# Editing a nanobody against Virulence-associated protein I

The target is Virulence-associated protein I, from the Terrabacteria group.

Target sequence: MNNWESPIHPGEILADELEEINLDVSQLATRINISENELEQILKRQGNITGDIALKLGRFFNTGAEIWMNLQKAYELDIAREKLGNTLEKIIPYQSLSSG

Starting nanobody, numbered sequentially along the chain: QVQLVESGGGLVQPGGSLRLSCAASGFTFSSDYRYFMGWFRQAPGQGLEAVAAINERLRLIYYADSVKGRFTISRDNSKNTLYLQMNSLRAEDTAVYYCAAIRLLNIYLSGGADYWGQGTLVTVSS

In silico complex, binder last:
């Protein structure tokens, strides 16, 4: 089932990477000292990647935290765009003013 | 099967510009959110360096510090082609440039890509 048009939750990326390295959620939770339930919520697309979680995942995967926060940001904006639809276009942009 | 074919390399003077192209087949950028499409380079006697990568579906772009502000990655969906615009070229940019499809986290690990092109040589004469 192709769902590239729907928002992609960061948990989908995490699940793909765990499968790639053959690590289950219980092992990850132990390694980075996060509750298994909290990780399961993320993997089920119901929990958010917070800054604390991003730092721990960034350390574990040796990627830094920013990729994880960027995935969360992209998800939240995609959800918001779907919800707002055309109403966002009714907001008139502020005209920028040159300094002075 | 995935096939990546680079073009656009050549000889250029310092300060000059080149645009690299990577034609992809068997790979649909918008339907596989798990990959960056990007560029790696290898200078003579050096290891591979990730240069730039893009995942448009996730709105993510990566640039190496050594190329920020000088190189721009982009793509043309109608041609299924990835581009690297290289401006203000320096002698240290001399390398073979490879187009690649890279799992998202591997760009940060200098890890291997799942799919590679054959490379295109860029020479910047000093």

All structures and outcomes here are computed from modelled interfaces, and none is measured.

## The CDR2 and CDR3 contacts

Q: Step 1 is R59G. Binder Arg59 forms a salt bridge with target Asp78 but lies near the like-charged target Arg81. What does removing the side chain do?

A: Predicted binding is about the same, and the starting design stays. Gly59 makes no lasting contact, and binder Tyr33 and Leu60 lose touch with target Ile13 and Asn70, respectively. Relief from repulsion may offset these losses.

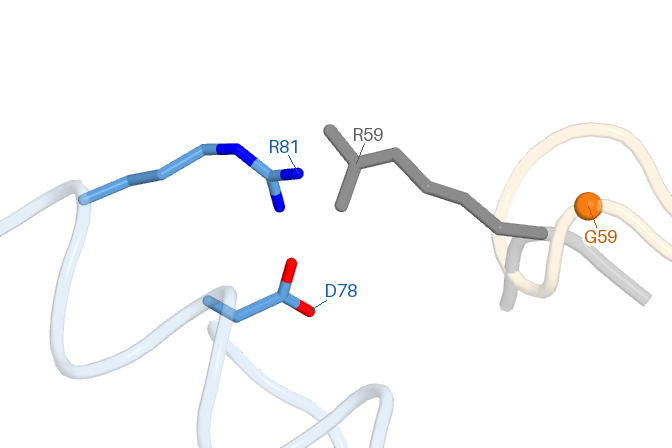
R59G beside target Asp78 and Arg81, with the old side chain gray, the new one orange and target residues blue. The close-ups each come from a single predicted structure, whose polar contacts are dashed; the discussion ignores those that don't recur across predictions.

Q: Step 2 pairs R57N with L60F. Binder Arg57 touches target Trp4 and Ile8, hydrogen-bonds to the Ser6 backbone and pairs with Asp78. Binder Leu60 rests against target Asn70. What follows?

A: The variant is predicted to bind worse, and its placement is uncertain. Asparagine may be too short for arginine's contacts, though either edit could be responsible.

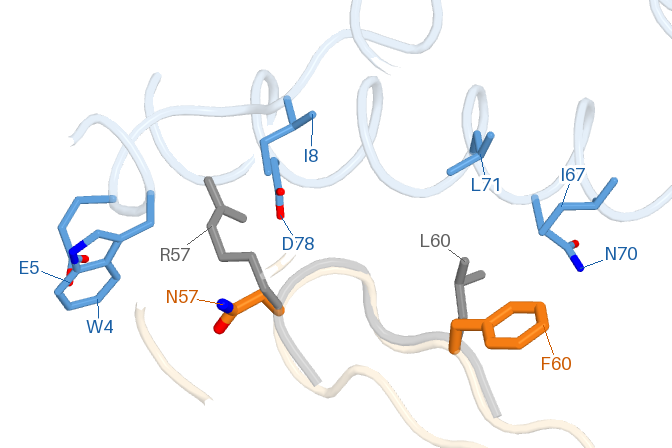
R57N and L60F overlaid on the earlier pose, near target Trp4, Ile8, Asn70 and Asp78.

Q: Step 3 combines L60G and R103N. Binder Leu60 touches target Asn70, while binder Arg103 forms a salt bridge with target Glu17 and lies against Glu20. How do smaller residues fare?

A: The predicted effect is negative. No reliable pose emerges, so lost packing and lost charge pairing both remain possible causes.

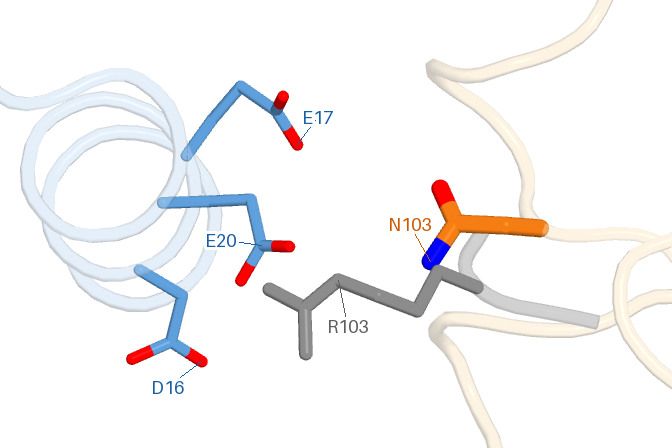
R103N near target Asp16, Glu17 and Glu20.

Q: Step 4 makes R57Y and L105W. Binder Arg57 reaches target Trp4, Ser6, Ile8 and Asp78. Binder Leu105 sits among target Glu17, Phe61, Thr63, Ile67 and Trp68. What do rings do here?

A: This is a poorer predicted binder, with no dependable placement. Tryptophan might crowd leucine's largely hydrophobic site, but that edit is not tested alone.

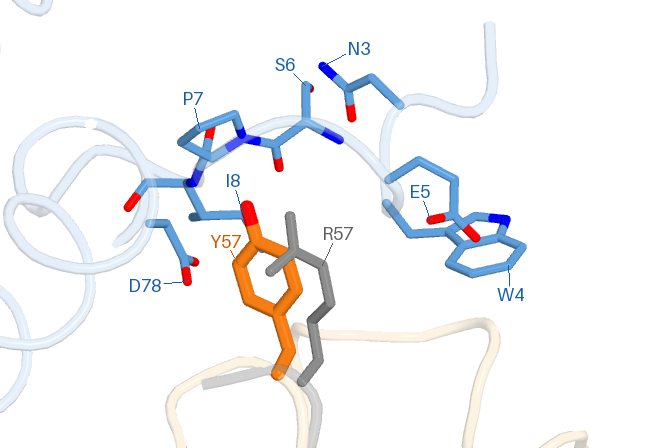
R57Y overlaid on the earlier pose, near target Trp4, Ser6, Ile8 and Asp78.

Q: Step 5 uses R57H and R59Q, replacing both binder arginines that pair with target Asp78. What is the effect?

A: The variant is about level by the score and is not kept. The binder shifts, with His57 hydrogen-bonding to target Asp78, Gln59 to target Lys73 and the Leu58 backbone to target Asn70. These bonds may compensate for the missing salt bridges.

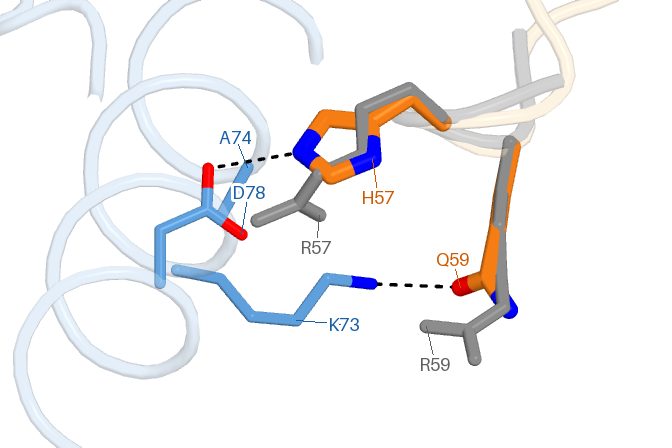
R57H and R59Q near target Lys73, Ala74 and Asp78, with the old binder overlaid on the new pose.

Q: Step 6 joins R59Y and R103Q. These binder arginines pair with target Asp78 and Glu17, respectively. How do neutral replacements compare?

A: Predicted binding is essentially unchanged, so the starting design remains. Tyr59 only grazes target Glu66, Asn70 and Lys73, and Gln103 has no stable partner. Neither salt bridge seems essential in this combination.

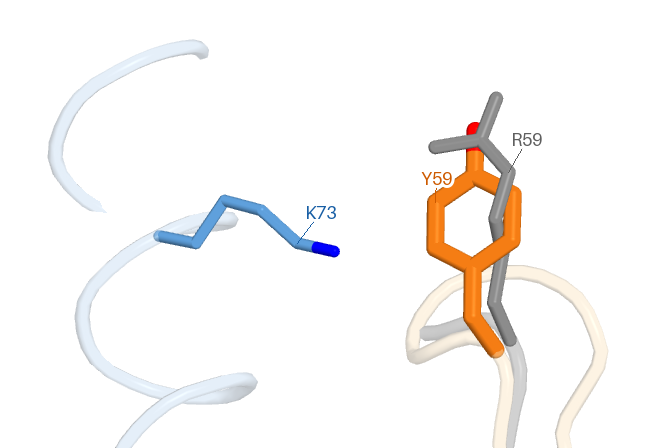
R59Y near target Lys73, with the old binder overlaid on the new pose.

Q: Step 7 is L109F. Binder Leu109, in CDR3, lies against target Asn62. What does a larger hydrophobic side chain do?

A: The variant is inferior by the score and cannot be placed reliably. A rigid ring may fit this target loop less easily than leucine.

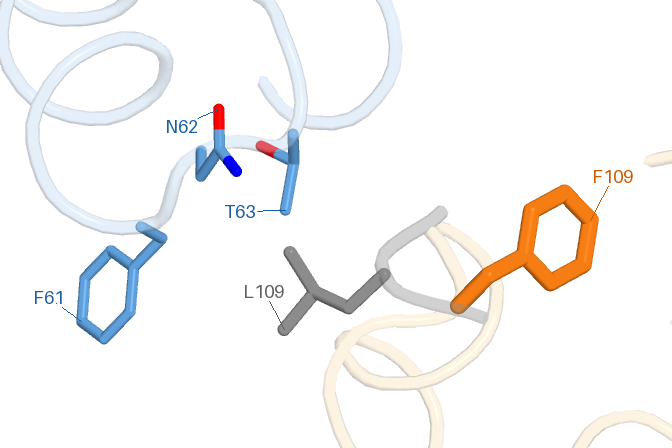
L109F overlaid on the earlier pose, near target Phe61, Asn62 and Thr63.

Q: Step 8 brings L58Y and R103I. Binder Leu58 contacts target Ile8 and Leu71, and binder Arg103 meets target Glu17 and Glu20. What results?

A: The design is predicted to bind worse, and its pose is unresolved. Tyrosine may crowd a hydrophobic patch, or isoleucine may suit the acidic surface poorly.

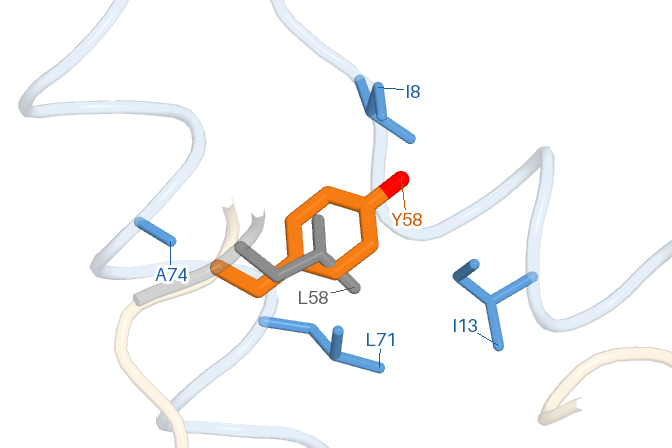
L58Y overlaid on the earlier pose, near target Ile8, Ile13, Leu71 and Ala74.

Q: Step 9 combines R57K and L109G. Binder Arg57 has polar contacts with target Ser6 and Asp78, and binder Leu109 touches target Asn62. How does this pair fare?

A: The predicted effect is negative, with no trustworthy pose. Lysine keeps the charge but lacks arginine's broad hydrogen-bonding group, while glycine removes packing and adds flexibility. Either could matter.

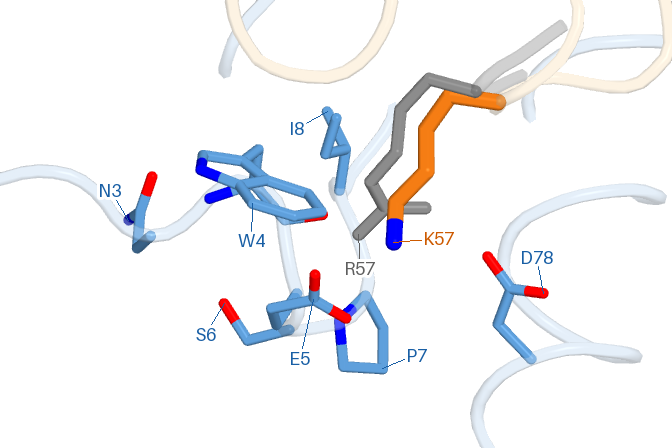
R57K overlaid on the earlier pose, near target Trp4, Ser6, Ile8 and Asp78.

Q: Step 10 is Y108F. Binder Tyr108, in CDR3, rests on target Thr63 and Ile67. What does deleting its hydroxyl do?

A: The variant is predicted to bind better and becomes the best design so far. Phe108 keeps only the contact with target Thr63, so the contacts do not explain the gain. A less polar ring may be easier to bury.

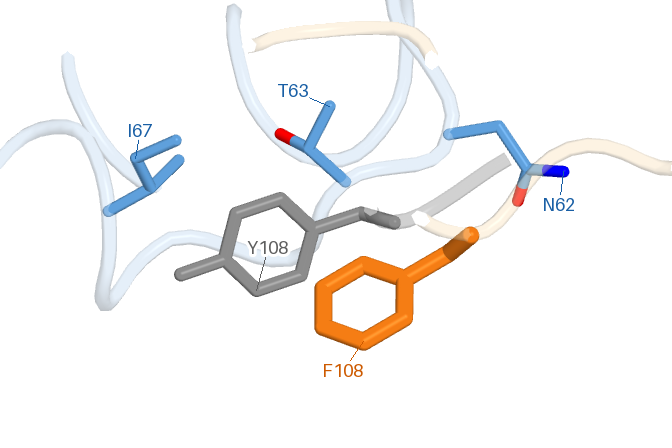
Y108F beside target Asn62, Thr63 and Ile67.

## CDR1 and the neighboring target helix

Q: Step 11 adds Y33R to the design carrying Phe108. Binder Tyr33 lies against target Ile8 and Ile13. What happens when a charged side chain replaces the ring?

A: This is a better predicted binder, and Y33R is carried forward. Arg33 keeps both contacts and adds salt bridges to target Glu12 and Asp16. These probably outweigh the lost contacts of binder Leu104 with target Ile13 and binder Leu109 with target Asn62. Arginine's long stem can pack while its tip pairs with acids.

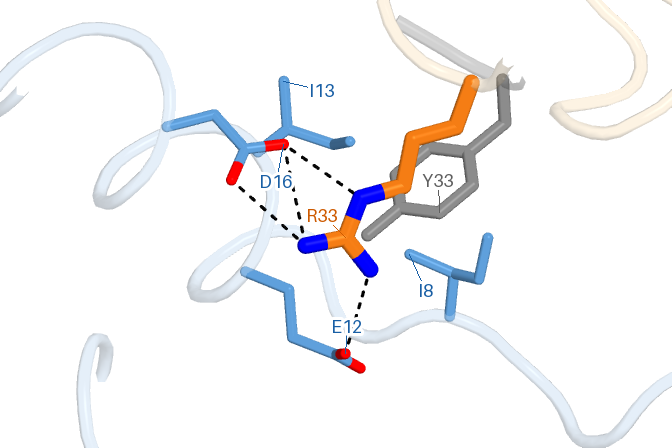
Y33R among target Ile8, Glu12, Ile13 and Asp16.

## In and around the charged contacts of CDR2 and CDR3

Q: Step 12 is R59F. In the best design so far, binder Arg59 touches target Ala74 and pairs with Asp78, still near Arg81. How does phenylalanine compare?

A: It is predicted to bind far worse, without a reliable pose. A nonpolar ring may suit these charged surroundings poorly. Yet earlier variants tolerate glycine, glutamine and even tyrosine here, so the lost salt bridge alone is no explanation, and the changed background may matter.

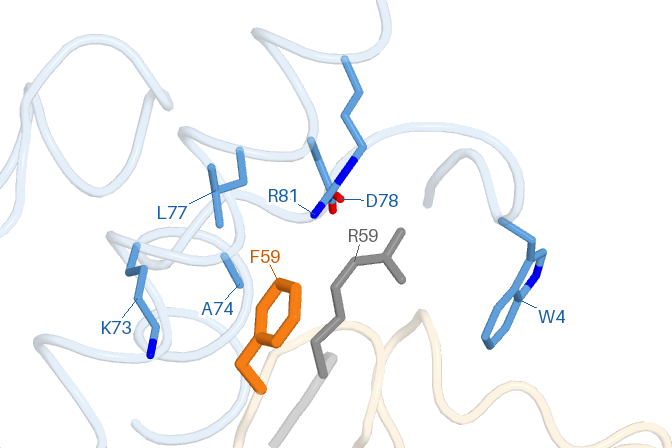
R59F near target Lys73, Ala74, Asp78 and Arg81.

Q: Step 13 is R103W. Binder Arg103 now forms salt bridges with both target Glu17 and Glu20. What does tryptophan change?

A: The variant is far inferior by the score. Trp103 hydrogen-bonds to target Glu17, and binder Tyr62 to target Asn70. However, binder Leu58, Leu60 and Leu105 lose contact with target Ile13, Leu71 and Phe61, respectively. Since glutamine is tolerated in step 6, disturbed packing may count alongside the lost charge.

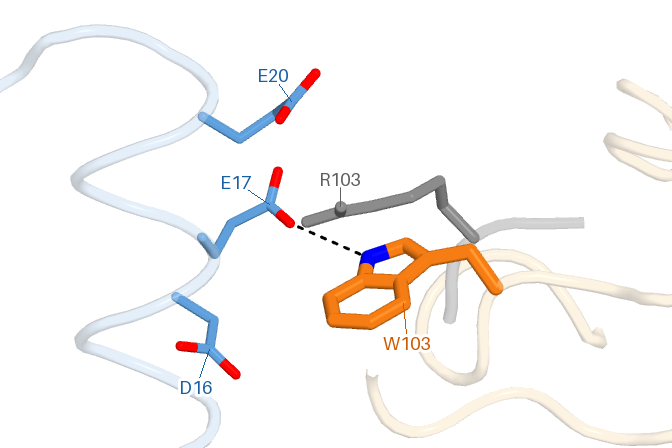
R103W beside target Asp16, Glu17 and Glu20.

Q: Step 14 pairs R57E with R103L. Binder Arg57 now pairs with target Glu5, touches Ile8 and bonds to the Ser6 backbone. Binder Arg103 bridges target Glu17 and Glu20. What follows?

A: The predicted effect is strongly negative, and the placement is uncertain. Removing two positive charges and adding a negative one probably disfavors this acidic surface, though the edits' shares are unknown.

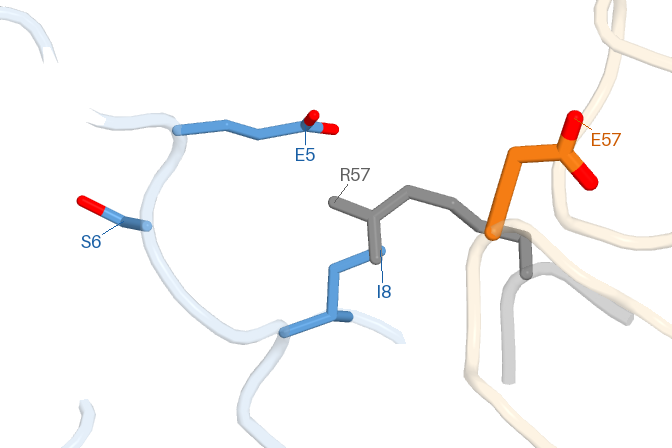
R57E near target Glu5, Ser6 and Ile8.

Q: Step 15 is R57F alone, replacing the binder side chain that meets target Glu5, Ser6 and Ile8. What is the result?

A: This is a far poorer predicted binder. Phe57 lies against target Trp4 and Ile8 but makes none of arginine's polar bonds. The binder shifts and gains some contacts, while its Arg33 loses target Ile13 and Asp16. Polar bonding at position 57, which histidine retains in step 5, may help anchor the loop.

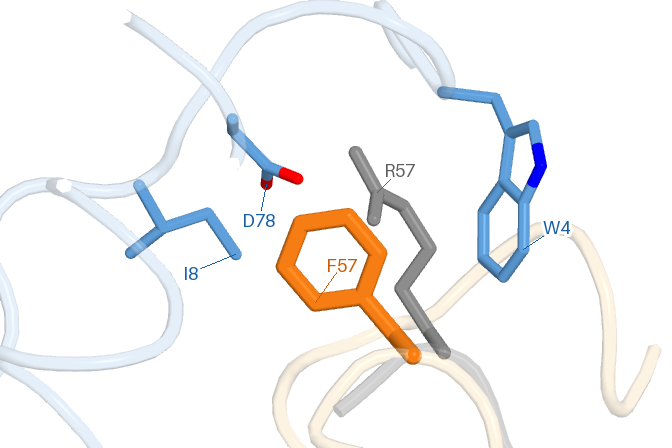
R57F near target Trp4, Ile8 and Asp78, with the old binder overlaid on the new pose.

Q: Step 16 makes I102V and G112D in CDR3. Neither binder Ile102 nor Gly112 consistently touches the target. What do these edits do?

A: The variant is superior by the score, and both edits are kept. Neither new residue makes a lasting target contact. Binder Arg103 gains a hydrogen bond to the target's Asp16 backbone, and binder Leu104 now meets target Glu17 and Ile67. Binder Arg33, Phe36 and Arg57 lose packing against target Ile8, Ile67 and Glu5, respectively. The edits may reshape CDR3 indirectly, but neither can take sole credit.

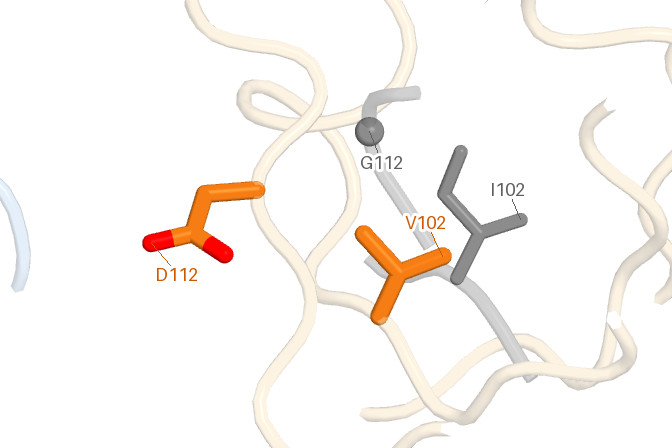
I102V and G112D, with no target residue close enough to be drawn.

## What this target wants from a binder

The best design overall carries Y33R, I102V, Y108F and G112D. It is predicted to bind far better than the start, with a confidently modelled interface.

Final sequence: QVQLVESGGGLVQPGGSLRLSCAASGFTFSSDRRYFMGWFRQAPGQGLEAVAAINERLRLIYYADSVKGRFTISRDNSKNTLYLQMNSLRAEDTAVYYCAAVRLLNIFLSGDADYWGQGTLVTVSS

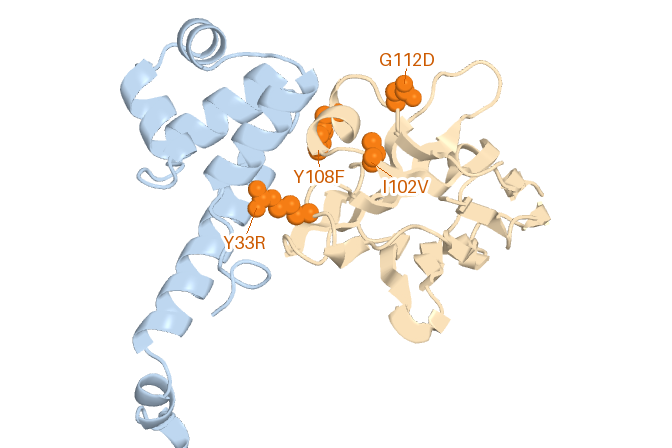
The final complex, with the target pale blue, the binder pale orange and side chains that differ from the start as orange spheres.

The predictions favor long, positive side chains facing the target's acidic helix: binder Arg33 for target Glu12 and Asp16, and binder Arg103 for target Glu17 and Glu20. Binder position 57 suits a hydrogen-bonding residue, with arginine reaching the backbone of target Trp4 and Ser6. Binder Arg59 pairs with target Asp78, though it appears replaceable in the starting design.

Binder Leu58, Leu60, Leu104, Leu105 and Leu109 supply hydrophobic packing across target Ile8, Ile13, Phe61, Ile67, Trp68 and Leu71. The predictions also prefer phenylalanine to tyrosine at binder position 108, and favor Val102 with Asp112 as a pair.

They argue against phenylalanine at binder positions 57, 59 and 109, and tryptophan at 103. Rings in place of the leucines at 58, 60 and 105, and an acid at 57, also look unfavorable, although that evidence comes only from paired edits.